Student: The target is a CHRD domain-containing protein from Deinococcus.

Target sequence: MQARTLILGVFSLILASCAQQVPAGTSGLFAKLQGSNVVPAVTTDAWGYANATLNGTDLNITGAFYRLSGKATSIELRQAKVGSNGGTVVCTLDIPEASREAKTGSFGKLCTAKDHGIQEDLVKTGNYYITVNTAANPAGEIRGQLGYE

Starting minibinder: MEEDVRRFKRLLRRFKRIYDRTGSEYIFEAIYDIQFVLANIDNPKIALRMLKFAVDALEDAAPSLSGDPEFREIYREIKRVYREFKRRLQQ

In silico complex, binder last:
Amino acid sequence: MQARTLILGVFSLILASCAQQVPAGTSGLFAKLQGSNVVPAVTTDAWGYANATLNGTDLNITGAFYRLSGKATSIELRQAKVGSNGGTVVCTLDIPEASREAKTGSFGKLCTAKDHGIQEDLVKTGNYYITVNTAANPAGEIRGQLGYE
Amino acid sequence: MEEDVRRFKRLLRRFKRIYDRTGSEYIFEAIYDIQFVLANIDNPKIALRMLKFAVDALEDAAPSLSGDPEFREIYREIKRVYREFKRRLQQ
């Protein structure tokens, strides 16, 4: 299957391209992305995760999505508490070329204060979430709040 | 840390061979998980979490791949590596 060979090459490039070095002394944030966290909840086999580091108000995010119902139409950082939907996109995360048409792939972005208005106290209190949107679920197929573990 | 990196790179090569042979979506997931272990090797708590996801992915693959000798070997190995890594983090 041609996709297997392309996927293996892309795995190496995607992680090297999207992943950034974690600075010394930076706190780690994690989100598990699940359909049950979407508002209203979505039944899906898809899931994923994000790891993030916060340096001041700069939020470096990397993650993966698995088994989406179709390609990700967008991946977004939004501001809302758990159980609520955010009104505006805070930061649109990048999907590497090899993942743009895939149901399983990676994503990432350095979301900076200059570009995105990220508020450190709201990050620390769990008021930002990541959503992976698809055509079948344009308001999100999987979602998770970034939090310390 | 350097030993851990070599070990995870060997596991990744073996996962890729199995994926090329089987097309298993769960092996595909585990490949991503191990790449995230490597990308976070300097952050043991994060790396351990990613490694747990890889173990879980292989557990999900086992019903369809338990007849594959290389799969059985890597499944045993990744569980052992996970337990060792977890034990070291707790020290």

Tutor: All structures and changes in binding discussed here are computational predictions, and no measurement confirms them.

Student: What happens with D20F and Y32Q together?

Tutor: Predicted affinity is about the same, so the starting design remains the incumbent. In the binder's first helix, Phe20 packs on target Arg4 in place of Asp20's backbone hydrogen bond. In its second helix, Tyr32 lies against target Phe11, Tyr66 and the Thr104 to Ser106 strand. Gln32 keeps only Tyr66 and Gly105, but hydrogen-bonds to the Gly105 backbone, which may offset the lost packing.

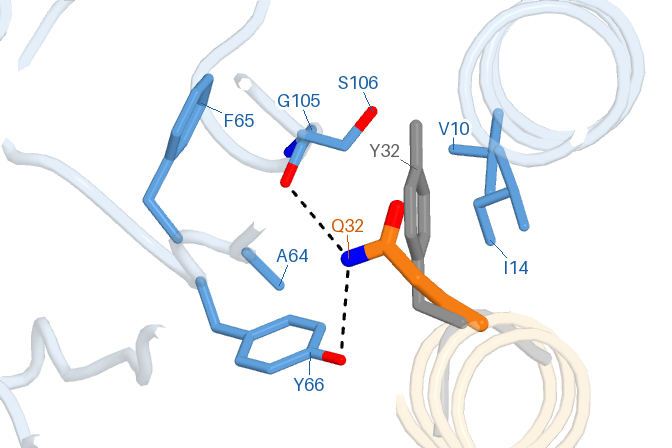
Y32Q, with the old side chain in gray, the new one in orange and target residues, including Tyr66, Gly105 and Ser106, in blue. In every panel, a dashed line is a polar contact in that particular model; the discussion ignores those that don't recur across predictions.

Student: What about Y19M with E29S?

Tutor: The predicted effect is strongly negative, and no reliable binding pose emerges. Binder Tyr19 only grazes the target's helix, whereas Glu29, in the second helix, hydrogen-bonds to target Trp47, packs on Tyr66 and forms a salt bridge with Arg67. Short, uncharged serine cannot replace that bridge, making it the likelier culprit, though the mutations are not separated.

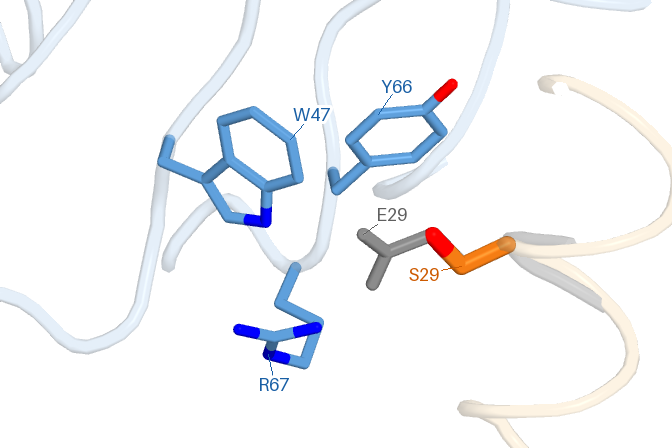
E29S laid onto the incumbent's pose, near target Trp47, Tyr66 and Arg67.

Student: And F36H with I46V?

Tutor: This design is predicted to bind much worse. Binder Phe36, in the second helix, rests on target Tyr49, Thr62 and Gly63. His36 gains a hydrogen bond to Tyr49 but loses Thr62. In the third helix, position 46 merely brushes target Asn51 with either residue, so I suspect the smaller, more polar ring at 36 covers its patch less well.

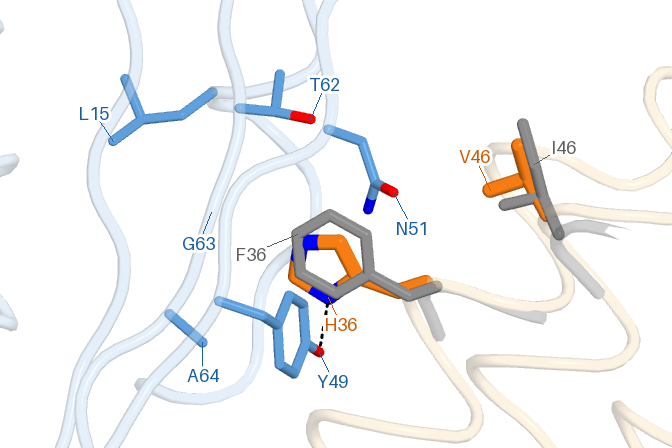
F36H and I46V, with target Tyr49, Asn51, Thr62 and Gly63.

Student: How does Y32H fare alone?

Tutor: Predicted affinity decreases sharply. His32 packs on and hydrogen-bonds to target Tyr66, but gives up Phe11 and the Thr104 to Ser106 strand. Binder Phe28 and Gln35 also lose contacts with the target's helix. Since glutamine is tolerated alongside D20F, reaching the strand around Gly105 may matter more than having a ring.

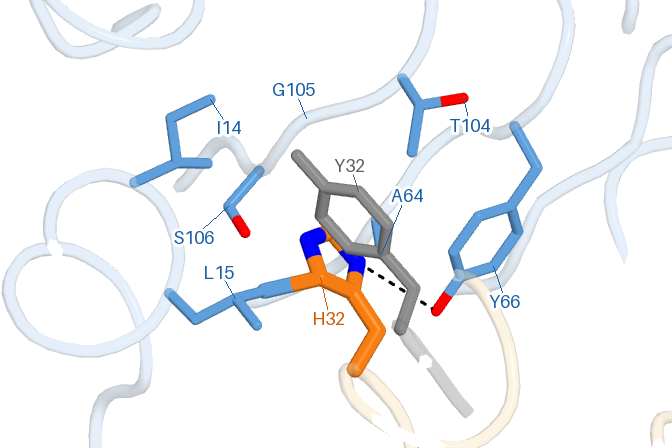
Y32H among target Tyr66, Thr104, Gly105 and Ser106.

Student: What does F36W do?

Tutor: It has a large negative predicted effect. Trp36 keeps target Thr62 but trades Tyr49 and Gly63 for Ala19 and Asn51, and the binder shifts. Some new contacts form, but binder Tyr32 comes away from target Thr104 and Gly105. The larger ring apparently cannot occupy phenylalanine's place without disturbing its neighbours.

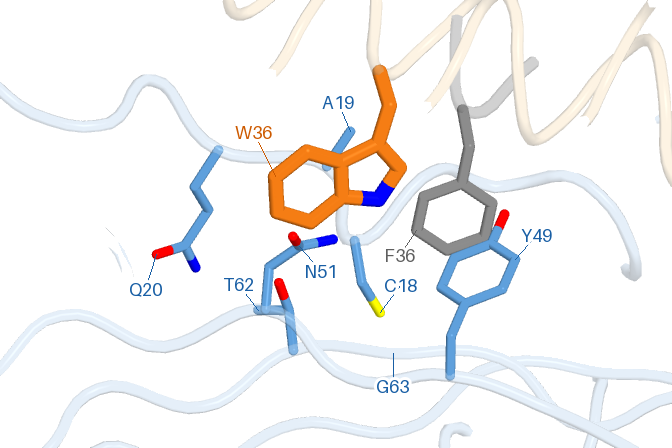
F36W, with target Ala19, Tyr49, Asn51, Thr62 and Gly63.

Student: Next is I31L with Y32R.

Tutor: The pair is predicted to bind far worse, with no dependable pose. In the incumbent, both of these second-helix residues pack on target Phe11. Leucine changes the branching at 31, while arginine brings a charge to a largely uncharged patch at 32. Either could contribute.

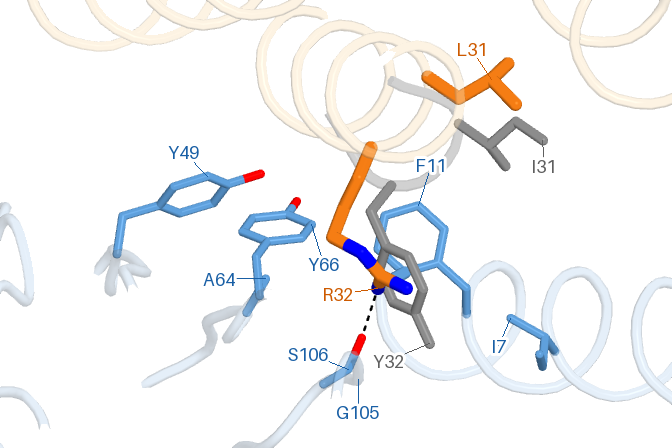
I31L and Y32R near target Phe11, Tyr66, Gly105 and Ser106.

Student: What comes of A39Q and M50L?

Tutor: Predicted affinity increases, and this becomes the incumbent. Binder Ala39, in the second helix, has no steady contact, while Gln39 just reaches target Gln21 and Thr62. In the third helix, Leu50 keeps methionine's contact with target Tyr49 and adds Phe30. Nearby, binder Ile46 settles on target Gly28, Phe30 and Glu149, although binder Phe28 loses target Ile7. Closer hydrophobic packing around Phe30 is a plausible reason, but neither mutation is tested alone.

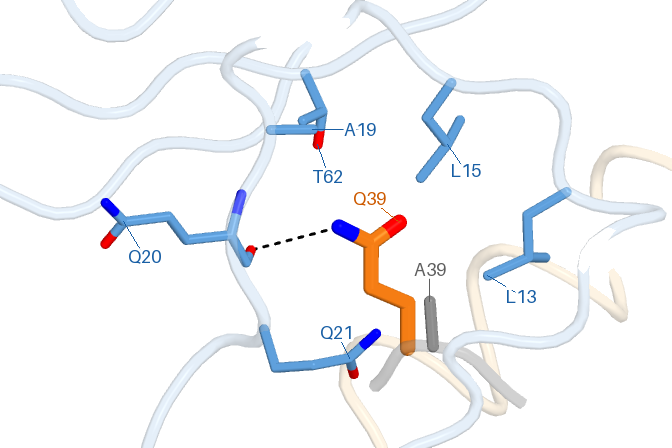
A39Q, with target Gln20, Gln21 and Thr62.

Student: With those carried forward, what about E25K and E29Q?

Tutor: The predicted effect is strongly negative, and the binder finds no convincing pose. Its Glu25, in the second helix, has no steady contact, but Glu29 pairs with target Arg67. Glutamine keeps the shape without the charge, and Lys25 makes the same stretch more positive still. Together they probably spoil the attraction to Arg67.

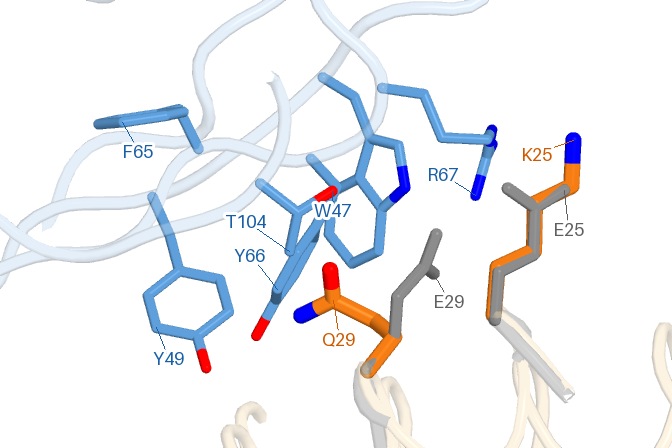
E25K and E29Q laid onto the incumbent's pose, near target Tyr66, Arg67 and Thr104.

Student: And L51I with F53R, in the third helix?

Tutor: Predicted affinity decreases greatly, again without a trustworthy pose. Binder Leu51 has no lasting contact with the target, whereas Phe53 sits against target Phe30, Trp47 and Tyr49. Replacing a ring with a charged chain in that aromatic cluster is the likelier cause, although Ile51 could also affect the binder's own packing.

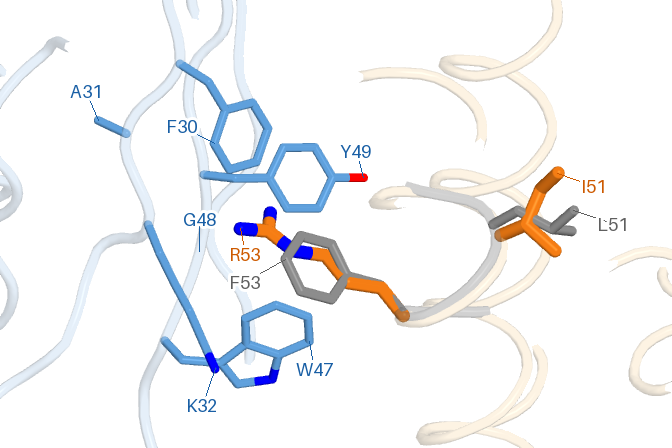
L51I and F53R laid onto the incumbent's pose, with target Phe30, Lys32, Trp47 and Tyr49.

Student: What about F53Y?

Tutor: It is predicted to bind better and joins the incumbent. Tyr53 packs on the same target residues, Phe30, Trp47 and Tyr49. It preserves the aromatic ring and adds a hydroxyl, but no new hydrogen bond appears, so the contacts do not explain the gain.

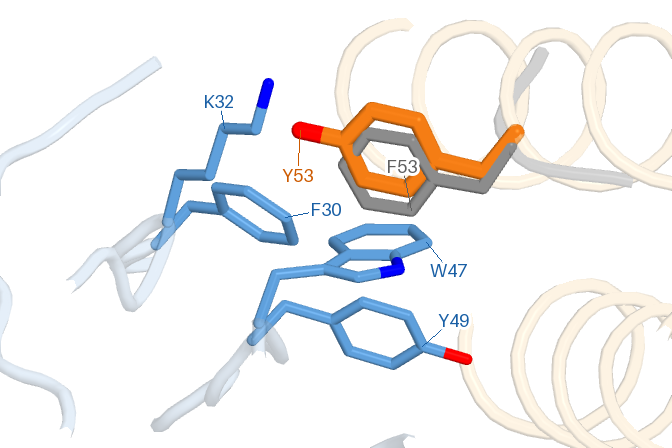
F53Y beside target Phe30, Lys32, Trp47 and Tyr49.

Student: How do F28L and N43F turn out?

Tutor: The predicted effect is positive, and both are carried forward. In the second helix, Leu28 keeps target Thr104 and exchanges Ile7 for Phe11. In the following loop, Asn43 only skims the target, while Phe43 packs on its Val22, Ser27, Gly28 and Thr53. Binder Asp33, Asn40 and Tyr53 also gain contacts, though Lys45 loses one. The ring at 43 plausibly covers surface that asparagine leaves open, but the credit belongs to the pair.

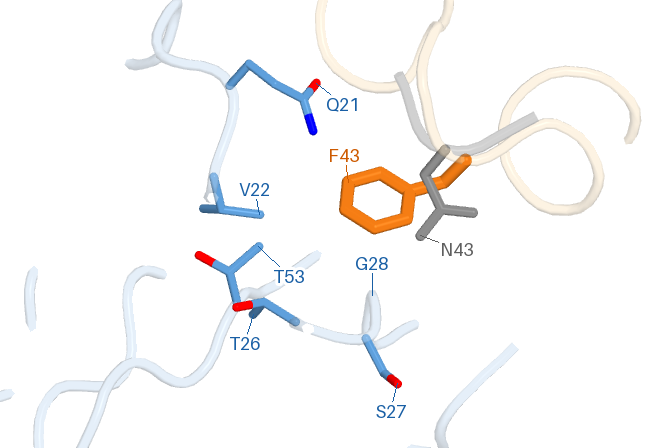
N43F, with target Val22, Ser27, Gly28 and Thr53.

Student: What does D20E change?

Tutor: Predicted affinity hardly moves, so the incumbent stays. Binder Asp20 now only brushes target Ala3, Arg4 and Ile7, and Glu20 makes no steady contact. Binder Tyr19 also slips off Ile7. This edge of the interface seems to contribute little.

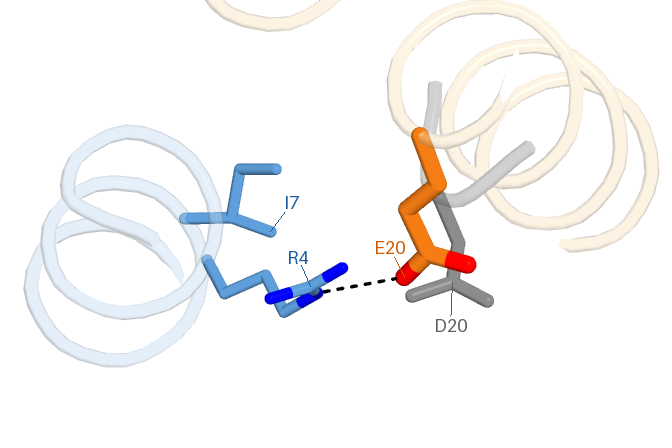
D20E near target Arg4 and Ile7.

Student: And E29K?

Tutor: That design is predicted to bind much worse. Lys29 packs on target Trp47 and Tyr66, but the salt bridge with Arg67 and a backbone hydrogen bond to Tyr66 are gone. Binder Tyr32 and Asp33 also stop packing on Tyr66. A positive charge facing Arg67 probably turns attraction into repulsion and unsettles the surrounding contacts.

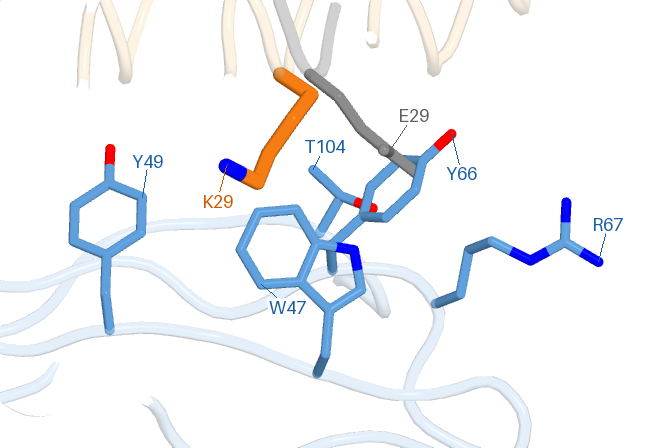
E29K, with target Trp47, Tyr66 and Arg67.

Student: What happens with Y53K?

Tutor: Predicted affinity decreases steeply. Lys53 still touches target Trp47 and Tyr49 but loses Lys32. The pose shifts, and despite some new contacts, binder Asp33 loses its hydrogen bond to Tyr49, as does Glu29 to Tyr66. As with the arginine design, a flexible positive chain seems a poor substitute for a ring, particularly near the target's own Lys32.

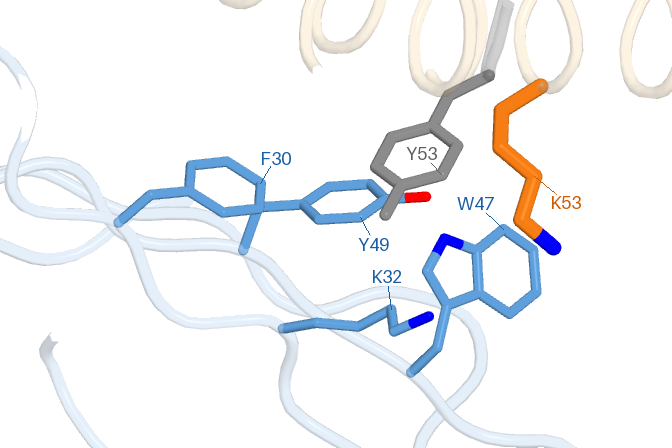
Y53K among target Phe30, Lys32, Trp47 and Tyr49.

Student: How about E29A?

Tutor: The predicted effect is negative, though milder than with lysine. Ala29 keeps the backbone hydrogen bond and packing with target Tyr66, but cannot form the Arg67 salt bridge, and new contacts elsewhere do not make up for it. This suggests that removing the charge costs something and reversing it costs more. The larger losses with serine and glutamine may partly reflect their accompanying mutations.

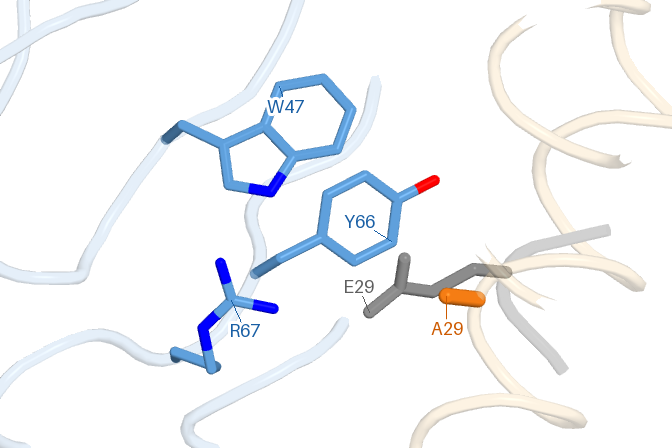
E29A beside target Trp47, Tyr66 and Arg67.

Student: What does Y26W do?

Tutor: The predicted effect is neutral, and the incumbent stands. In the second helix, Tyr26 grazes target Arg67 and the larger Trp26 packs against it, while binder Tyr53 loses target Lys32. Aromatic rings often pair well with arginine, but this contact brings no evident net benefit.

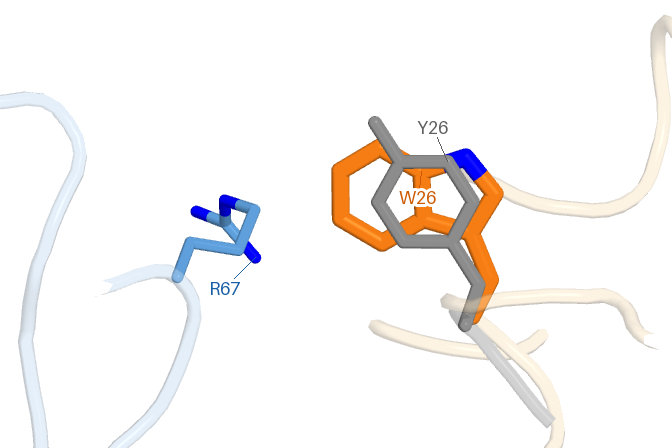
Y26W next to target Arg67.

Student: And Y19R with Q35Y?

Tutor: The design is predicted to bind about as well as the incumbent, so neither mutation is kept. Arg19 gives up tyrosine's contact with target Ile7. In the second helix, Tyr35 keeps glutamine's contact with target Phe11 but loses Ile14. The pose shifts, bringing binder Lys45 and Arg49 against target Glu149 while breaking the hydrogen bond that binder Gln39 now makes to target Thr62. Gains and losses may cancel.

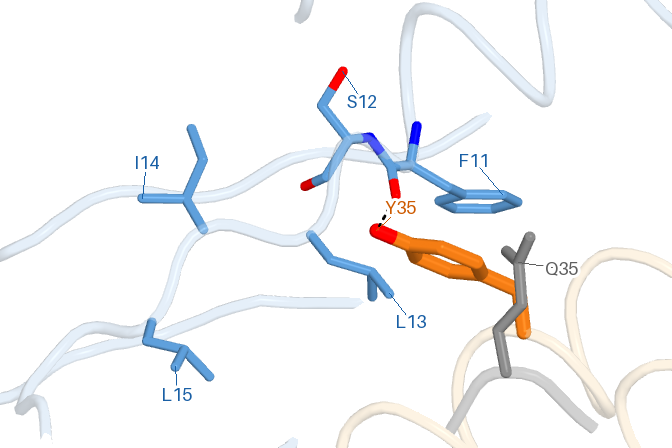
Q35Y, with target Phe11, Ile14 and Leu15.

Student: What about K16L?

Tutor: Predicted affinity is essentially unchanged, and the incumbent remains. In the first helix, Lys16 scarcely meets target Ile7, whereas Leu16 packs on it. The hydrophobic pairing is sensible, but it seems too peripheral to matter.

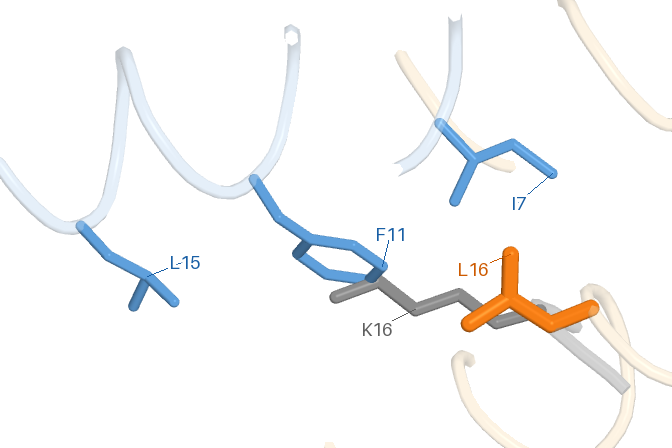
K16L near target Ile7, Phe11 and Leu15.

Student: How do Q39W and R49H fare?

Tutor: Their predicted effect is about neutral, so the incumbent holds. Trp39 retains a hydrogen bond to target Thr62, packs on Ala19, Gln20 and Thr62, and adds backbone hydrogen bonding with Gln20. In the third helix, His49 gives up arginine's packing on target Phe30 and reduces the Glu149 salt bridge to a hydrogen bond. A gain at one site could be masking a loss at the other.

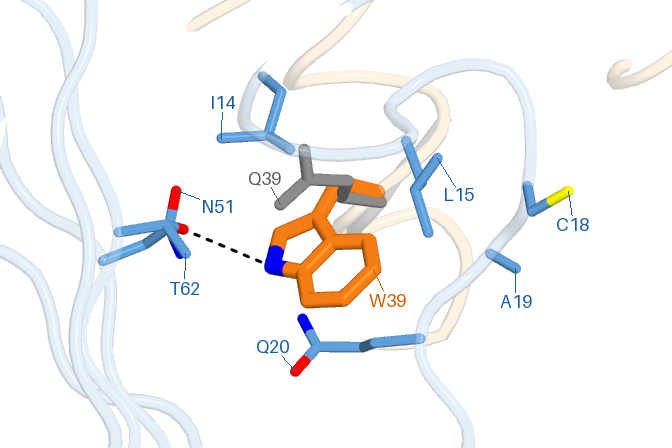
Q39W, with target Ala19, Gln20 and Thr62.

Student: Which design is best overall?

Tutor: The one carrying F28L, A39Q, N43F, M50L and F53Y. It is predicted to bind far better than the starting design, with a confidently modelled interface.

Final sequence: MEEDVRRFKRLLRRFKRIYDRTGSEYILEAIYDIQFVLQNIDFPKIALRLLKYAVDALEDAAPSLSGDPEFREIYREIKRVYREFKRRLQQ

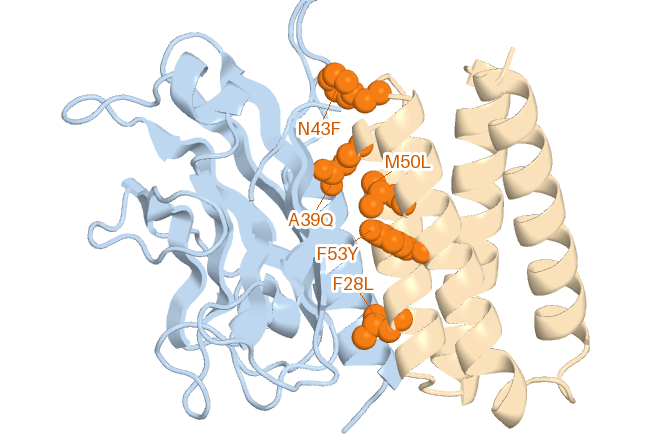
The final complex, with the target in pale blue, the binder in pale orange and side chains that differ from the start as orange spheres.

Student: So what does this target want from a binder?

Tutor: The predictions favor an interface carried by the second and third helices and the loop between them. In the second helix, they favor glutamate at 29 facing target Arg67, a residue such as tyrosine at 32 that reaches from target Tyr66 to Gly105, and phenylalanine at 36 over target Tyr49, Thr62 and Gly63. Binder Asp33 hydrogen-bonds to both target tyrosines, though it is never varied.

In the third helix, they favor an aromatic ring at 53, preferably tyrosine, against target Trp47 and Tyr49. Leu50 on target Phe30 with Gln39 near Thr62 is favored as a pair, as is Phe43 on the target's Val22 to Gly28 loop with Leu28 on Phe11.

They argue against removing or reversing the charge at 29, a positive side chain at 53, histidine at 32 and tryptophan at 36. Arginine at 32 and histidine at 36 are also suspect, though seen only in pairs. Extra packing from positions 16, 20 and 26 brings no clear predicted gain.